Target, 2-isopropylmalate synthase from Actinomycetota: MSETLTLTLEPRGPAGAFVLSDEQVAAVGGGRKAFPVRVTVNGVTLPLRLARMGGENMIGLARAAREQAGVTIGAAYEVNIAAEDGFRAVEVPDDLAAALATDDKARTTFEAMAYSHRKEFVRWITEAKREATRTQRVAKTLEMLNSGEHR

Starting design, a 67-residue minibinder: DKIKEKLLRILKKRFPNNFDALQPLFEKYWEDVKDDYEDLLDDEDELEEVIEDFKQFLDQFEIDTEQ

In silico complex, binder last:
């Protein structure tokens, strides 16, 4: 998700921050409150993190970021903020992906599953040292997904 | 609760010389963001990524985590 907003770069200690309302965070993050973002201002794109602390939703800009984008604390800017996945993206191994491609119910269940559970299935499969064990774990994963169970 | 205790142990292991200064900041941060992580497993690698996210956030405010 991305949003273009007019924001003032507010002083926060030695740094500046773009401060977003809860509604603005929801529009960008789709329900997340702490996530990586791409911030584009003055034609410069910065990889940063949005998070909440002390009741404020903030994207901090240290001096290097402010110099790179040519922004000044206290001034207002048109800012595009686009959410990224960060570490919560789960890289699905090829054998599990192939199995899920042949089973729509299992795939739908897996994709709707919470991040931690998706990651645990992947970890369990990839930690198998023998190919036969790994194949069995892929098959068991699909069986569990079709029954609504978690690893 | 138990997850916060594990995160504090990782924070101390990661930043032993600055833990006393970082602990109250992390506790304030965690109270505001913990709902994003409520499905965390007892996986230390995932918990370490939470600590790295916190470090990145503080770095954006020029807060020295290594000192």
């Amino acid at each position: 998700m991305s949003e273009t907003l007019t924001l003032t770069l507010e002083p926060r200690g030695p740094a500046g921050a773009f401060v977003l309302s809860d509604e603005q965070v929801a529009a960008v993050g789709g329900g997340r409150k702490a996530f990586p973002v791409r911030v584009t201002v003055n034609g410069v794109t910065l990889p940063l993190r949005l998070a909440r602390m002390g009741g404020e939703n903030m994207i901090g800009l240290a001096r290097a970021a402010r110099e790179q984008a040519g922004v000044t604390i206290g001034a207002a800017y048109e800012v595009n903020i686009a959410a990224e996945d960060g570490f919560r993206a789960v890289e699905v191994p090829d054998d599990l992906a192939a199995a899920l491609a042949t089973d729509d119910k299992a795939r739908t269940t897996f994709e709707a599953m919470a991040y931690s559970h998706r990651k645990e299935f992947v970890r369990w499969i990839t930690e198998a040292k023998r190919e036969a064990t790994r194949t069995q774990r892929v098959a068991k994963t699909l069986e569990m997904l079709n029954s609504g169970e978690h690893r | 609760d138990k997850i916060k205790e594990k995160l504090l142990r990782i924070l101390k292991k990661r930043f032993p010389n600055n833990f006393d200064a970082l602990q109250p900041l992390f506790e304030k941060y965690w109270e505001d963001v913990k709902d994003d992580y409520e499905d965390l497993l007892d996986d230390e690698d995932e918990l370490e990524e939470v600590i790295e996210d916190f470090k990145q956030f503080l770095d954006q405010f020029e807060i020295d985590t290594e000192q």

The site is a set of target strands, carrying R49, A51, R52, M53, M58 and G60, bordered by loops and a helix bearing R63 and R66. The binder meets it with its second and third helices and the loop that follows. All structures and effects on binding described here are computed, and none has been measured. Each variant makes swaps in the binder and is compared with the baseline, the best design up to that point.

The first variant combines F61Y and E62M, and computed binding goes down sharply. In the starting design, F61 lies against target R12, A17, M58 and G60, while E62 forms a salt bridge with target R66 and a hydrogen bond to the backbone of R63. The variant has no reliable pose, so its contacts cannot be read. The added hydroxyl may fit poorly, or the missing charge may matter. The starting design remains the baseline.

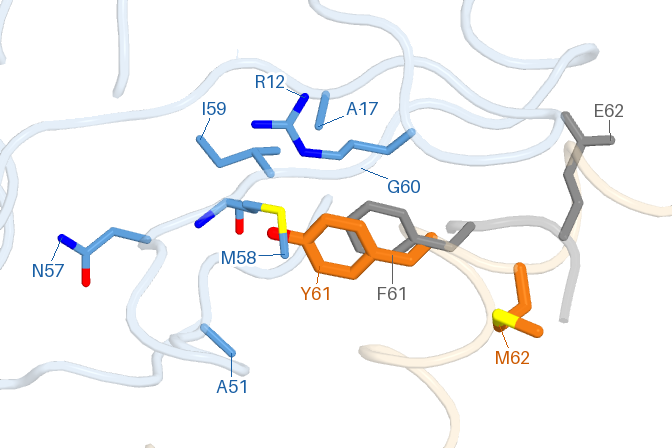
F61Y and E62M, laid onto the earlier design's pose near target R12, A17, M58 and G60, with old side chains gray, new ones orange and target residues blue. Each close-up shows one of several predicted models, with close polar atoms joined by dashes; the text counts only contacts that most of the models share.

L41F with F61H is predicted to weaken binding. F41, in the second helix, rests on target S116, which the leucine only grazed. H61 keeps target M58 and G60 but no longer reaches R12 or A17, and binder F57 also loses target M58. A smaller, more polar ring plausibly covers this patch less well, although L41F may share the blame. Neither swap is kept.

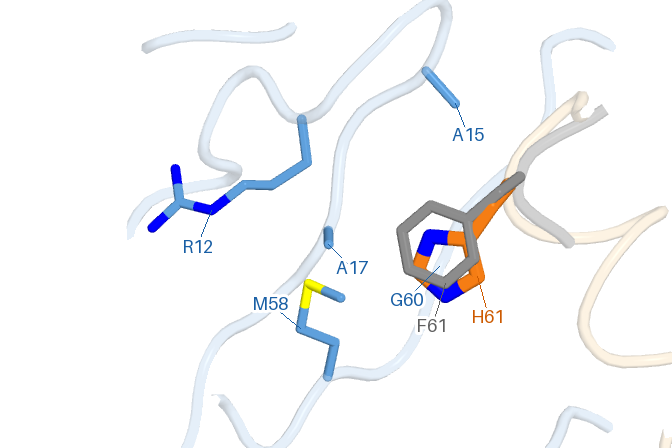
F61H beside target R12, A15, A17, M58 and G60.

With D32E and D59E, the design is more likely to bind, by the model. D32, in the second helix, lies against target R52 and M53 and hydrogen-bonds to the backbone of G54 and G55. E32 preserves all of this and, being one carbon longer, also forms a salt bridge with target R52. Position 59, in the third helix, only brushes target A62 with either acid. The visible gain is at 32, but the swaps are not tested apart. Both enter the baseline.

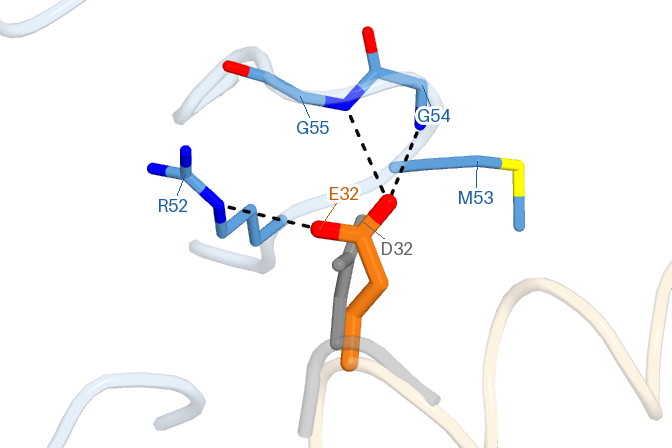
D32E beside target R52, M53, G54 and G55.

E32W together with Q56I ranks far worse. Tryptophan removes the carboxylate that engaged target R52 and the G54–G55 loop, and isoleucine replaces a polar side chain lying along target R49. No dependable pose emerges. A bulky ring seems a poor match for a loop offering backbone hydrogen bonds, but either swap could be responsible, and both are dropped.

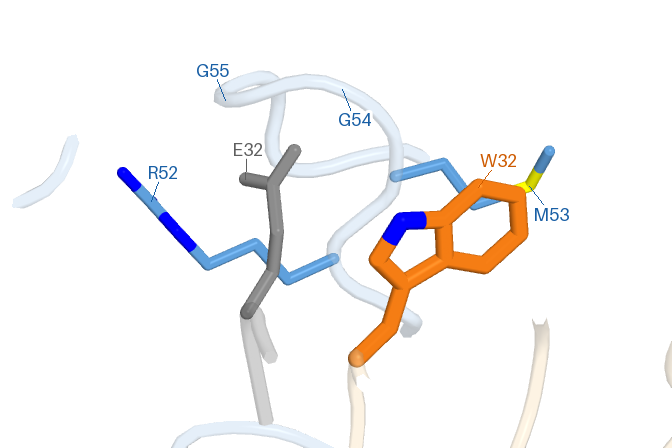
E32W beside target R52, M53, G54 and G55.

V33N, on its own, is predicted to strengthen binding. The valine, in the second helix, touches only target A34. Asparagine keeps that contact, reaches target R52 and hydrogen-bonds to its backbone, which probably accounts for the gain. Binder K28 and F57 also pick up target M53 and M58, respectively. The salt bridge from E32 to target R52 disappears, so it is evidently dispensable here. N33 joins the baseline.

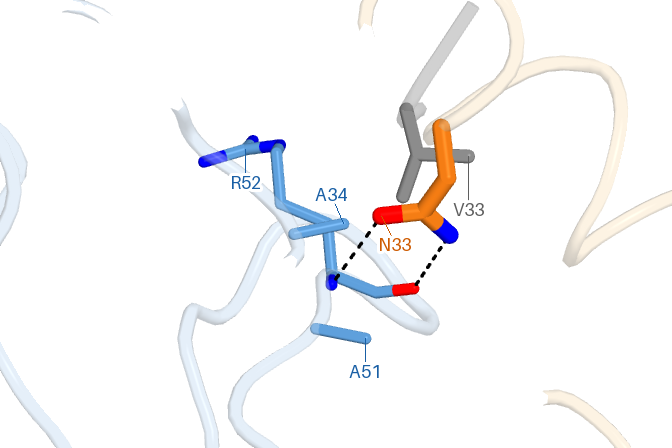
V33N beside target A34, A51 and R52.

Computed binding drops steeply for E32F with Y37L. F32 lies against the target from R52 to G55, but its ring cannot make the glutamate's hydrogen bonds to the loop backbone. Y37 had only skimmed target R49 and R88, and L37 has no lasting contact. The lost hydrogen bonds are the likelier cause, consistent with the tryptophan variant, though neither ring is tested alone. The baseline stands.

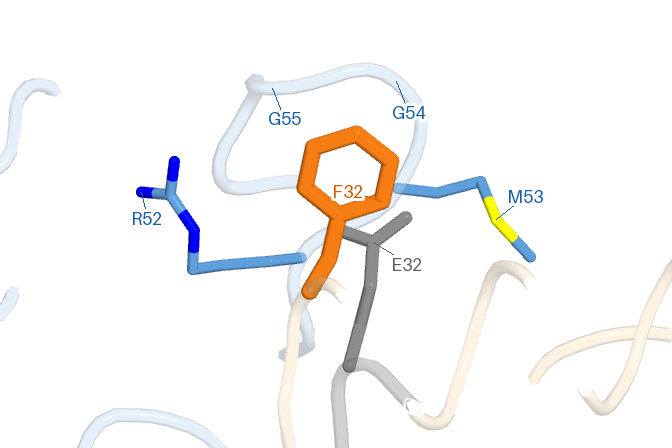
E32F beside target R52, M53, G54 and G55.

L40I plus E62D leaves predicted binding about the same. Position 40, in the second helix, has no steady hold on the target with either side chain. The shorter D62 gives up contact with target P14 and A15, yet retains the R66 salt bridge and the hydrogen bond to the R63 backbone. These polar interactions appear to matter more than the extra reach. The pair is not adopted.

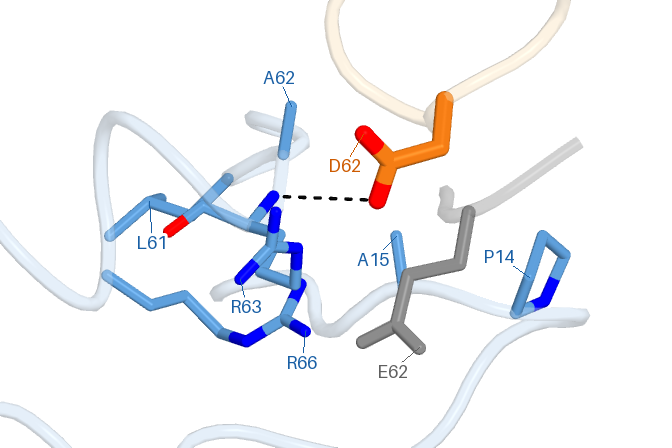
E62D beside target P14, A15, A62, R63 and R66.

F57Y ranks about level with the baseline. F57, in the third helix, sits on a nonpolar patch formed by target A51, M53 and M58. Tyrosine stays on A51 and M53, adds target R49, and exchanges packing against M58 for hydrogen bonds to the backbone of A51 and M58. The hydroxyl finds partners, but these may only repay the cost of taking it out of water. F57 is retained.

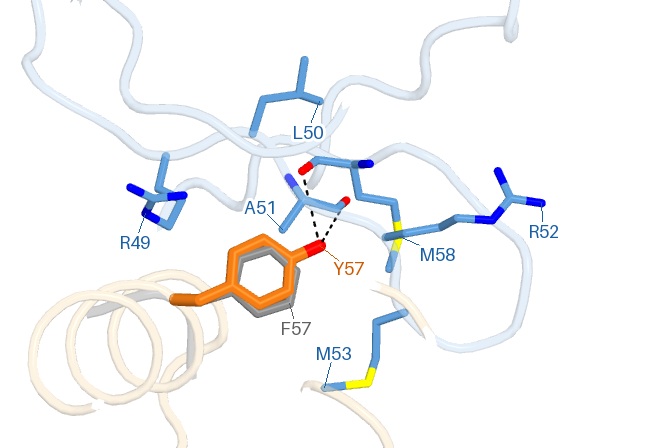
F57Y beside target R49, A51, M53 and M58.

The variant carrying Y37E and E62Y is less likely to bind, by the model. E37 makes no stable contact. Y62 hydrogen-bonds to the backbone of target R63 and A64, but loses the R66 salt bridge and the contacts with P14 and A15. The pose shifts, and binder Q60 loses its hydrogen bonds to target G60 and L61. This suggests that an acid at 62 helps seat the end of the third helix, although Y37E may contribute. Both swaps are set aside.

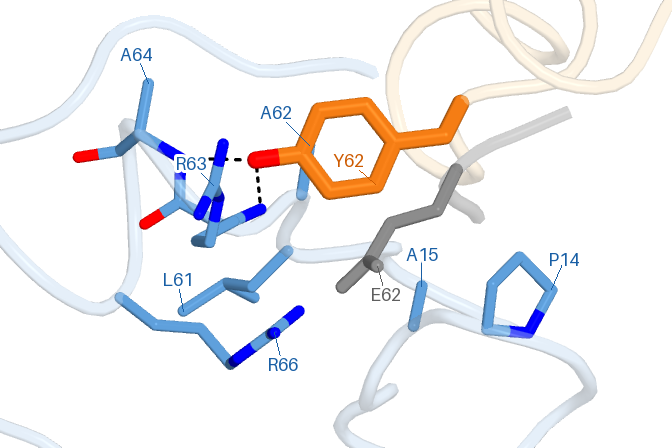
E62Y beside target P14, A62, R63, A64 and R66.

E32D with Q56E brings no appreciable change in computed binding. D32 slips off target M53 but still hydrogen-bonds to G54 and G55. E56, in the third helix, replaces simple contact with target R49 by salt bridges to R49 and R88, while binder Q60 loses its hydrogen bond to target G60. Gains and losses may cancel, or exposed charge pairs may be worth little. The baseline is unchanged.

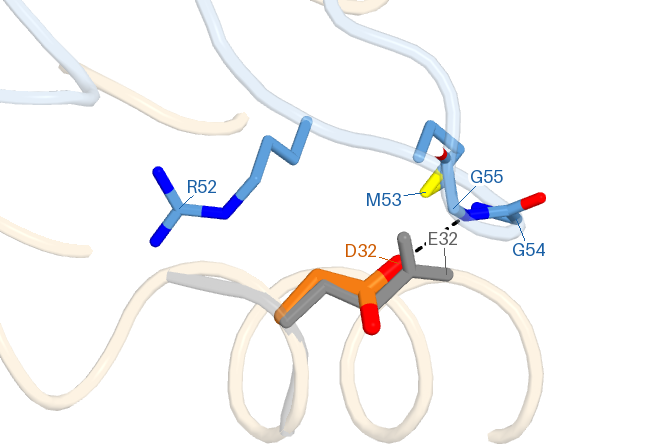
E32D beside target R52, M53, G54 and G55, with the old binder laid onto the new pose.

For K28T, the model finds binding about as likely as before. Lysine and threonine both touch target M53 from the second helix, and binder L25 takes up contact with that methionine as Y29 loses it. Neither the length nor the charge of the lysine seems necessary. With nothing gained, K28 stays.

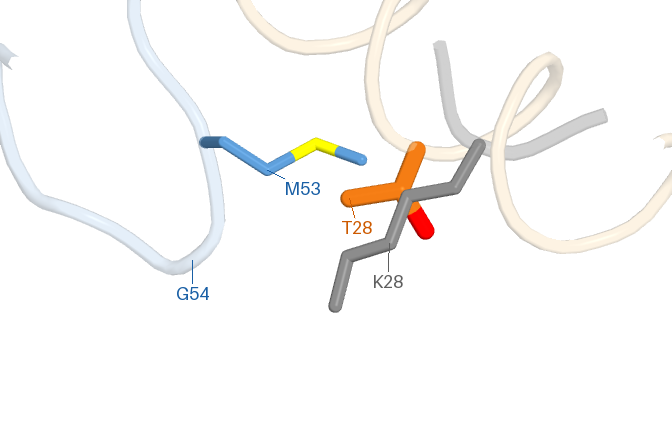
K28T beside target M53 and G54.

Pairing F61I with E62D makes computed binding go down. In the baseline, the F61 ring spreads over target R12, A15, A17, M58 and G60, whereas isoleucine only grazes P14, A15 and G60. D62 keeps the glutamate's contacts, including the R66 salt bridge. The loss therefore appears to lie at 61, where a branched aliphatic side chain cannot cover the same surface. The variant is discarded.

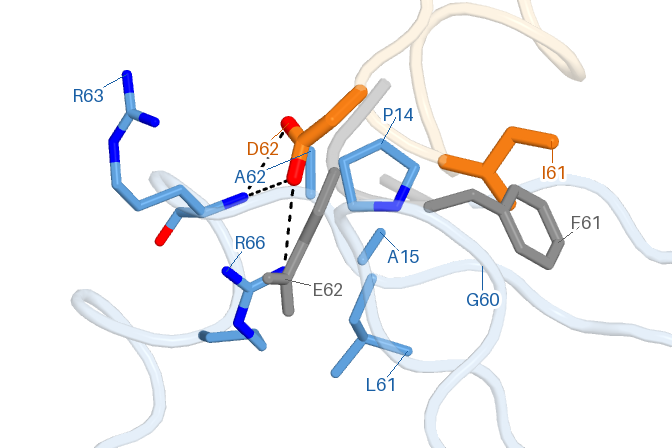
F61I and E62D beside target P14, A15, G60, R63 and R66.

E62D alone is predicted to be roughly neutral. Aspartate again holds target R66 and the R63 backbone while releasing P14 and A15. Since either acid serves, the decline in the preceding variant can reasonably be assigned to F61I. The baseline keeps E62.

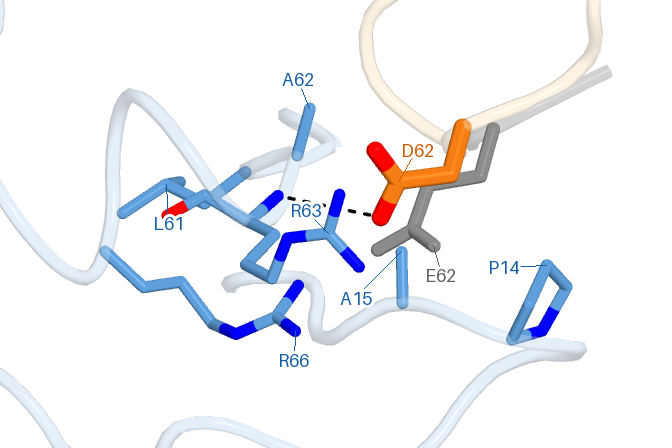
E62D beside target P14, A15, A62, R63 and R66.

N17K makes little difference to the ranking. This binder loop position has no sustained contact with the target as either asparagine or lysine. A salt bridge appears elsewhere, between binder E46 and target R88, without evident benefit. The swap is not carried forward.

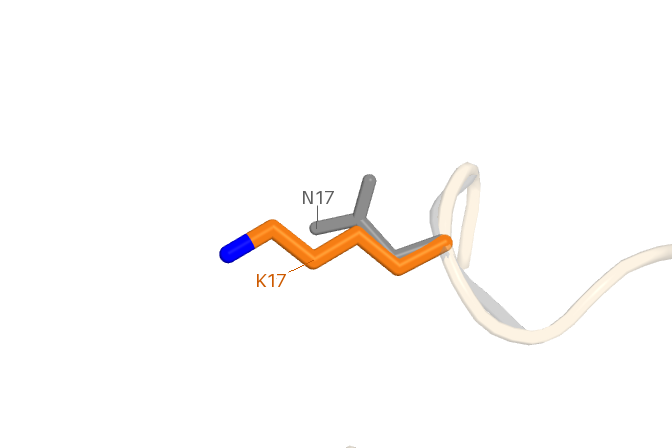
N17K, with the old binder laid onto the new pose and no target residue close enough to be drawn.

Y29E is predicted to weaken binding greatly. Y29, in the second helix, rests on target A51 and M53, the patch also used by binder F57. Glutamate only skims A51 and R52. The surrounding packing rearranges too: binder K28 loses target M53, and F57 loses target M58. The tyrosine probably supports a hydrophobic cluster that a charged side chain disrupts, since the threonine variant at 28 loosened its contact with M53 at no cost. Y29 remains.

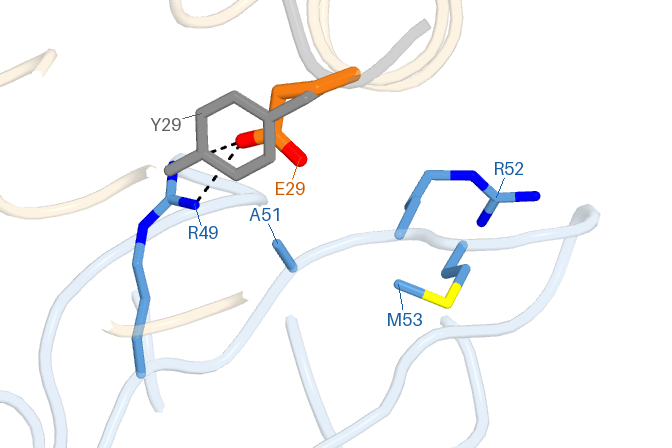
Y29E beside target R49, A51, R52 and M53.

N33L ranks worse than the baseline. Leucine touches target K33, A34 and R52, but cannot form the asparagine's hydrogen bond to the R52 backbone. Binder D36 loses target A34, and the return of the salt bridge between E32 and target R52 does not compensate. Asparagine has now outranked both valine and leucine, which points to its hydrogen bond as the useful feature. N33 is kept.

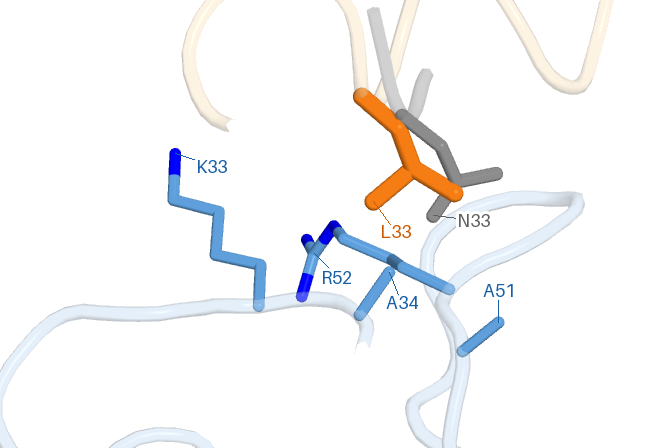
N33L beside target K33, A34, A51 and R52.

Computed binding holds steady with D53E. The aspartate, in the third helix, already pairs with target R49. Glutamate keeps that salt bridge, adds one to target R88 and touches F87, while binder F57 loses target M58. As with Q56E, further charge pairing around these arginines brings no net predicted gain, and the baseline retains D53.

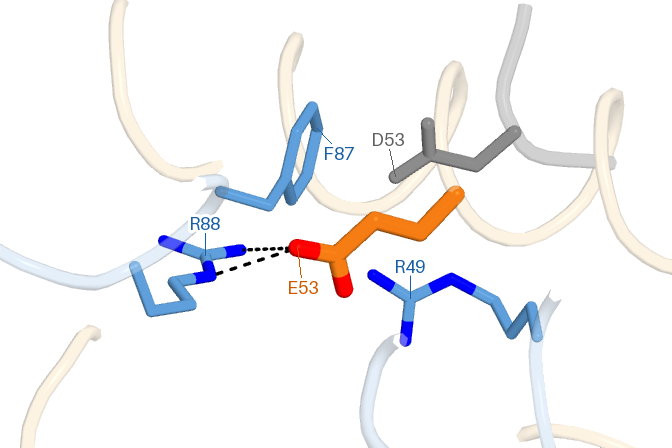
D53E beside target R49, F87 and R88.

E32D with Q56R also ranks much like the baseline. D32 again preserves the hydrogen bonds to target G54 and G55. R56 loses the glutamine's contact with target R49 and finds no steady partner, while binder L25 and L40 gain contacts with target M53 and with F87 and R88, respectively. Alongside D32, either charge is tolerated at 56, so this position seems to contribute little. Neither swap is adopted.

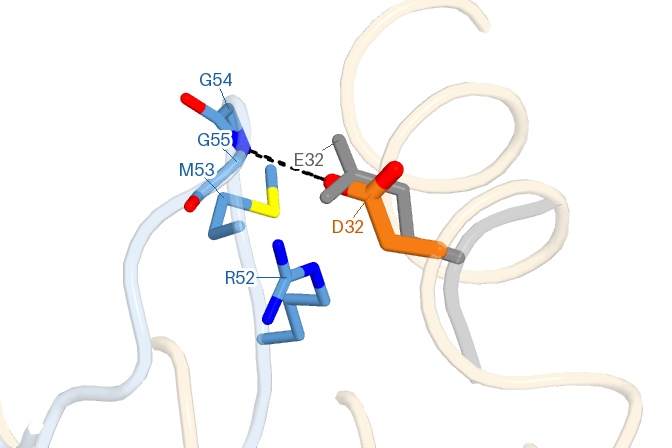
E32D beside target R52, M53, G54 and G55.

The best design overall carries D32E, V33N and D59E. It ranks better than the starting design, and its interface is predicted with confidence.

Final design: DKIKEKLLRILKKRFPNNFDALQPLFEKYWEENKDDYEDLLDDEDELEEVIEDFKQFLEQFEIDTEQ

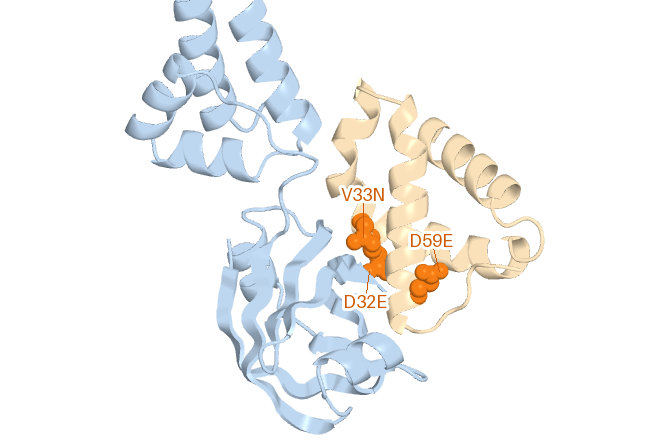
The whole final complex, with the target pale blue, the binder pale orange and the side chains that differ from the start as orange spheres.

Against this target, the predictions favor an aromatic center flanked by polar groups that engage the target's backbone. The center consists of binder Y29 and F57 over target A51 and M53, and F61 over target A17, M58 and G60. Tyrosine is tolerated at 57, but no variant replacing F61 matches it. On one flank, the model favors an acid at 32 for the target's G54–G55 loop and asparagine at 33 for the backbone of target R52. On the other, it favors either acid at 62 for target R63 and R66. Binder D36 and Q60 also hydrogen-bond to the target's backbone, but are never varied.

Binder positions 17, 28, 40, 53 and 56 accept at least some change, and extra salt bridges to target R49 and R88 bring no predicted advantage. The clearest things to avoid are glutamate at 29, an aliphatic side chain at 33 and isoleucine at 61. Aromatic rings at 32, histidine or tyrosine at 61, and loss of the acid at 62 also look unfavorable, though that evidence comes only from paired swaps.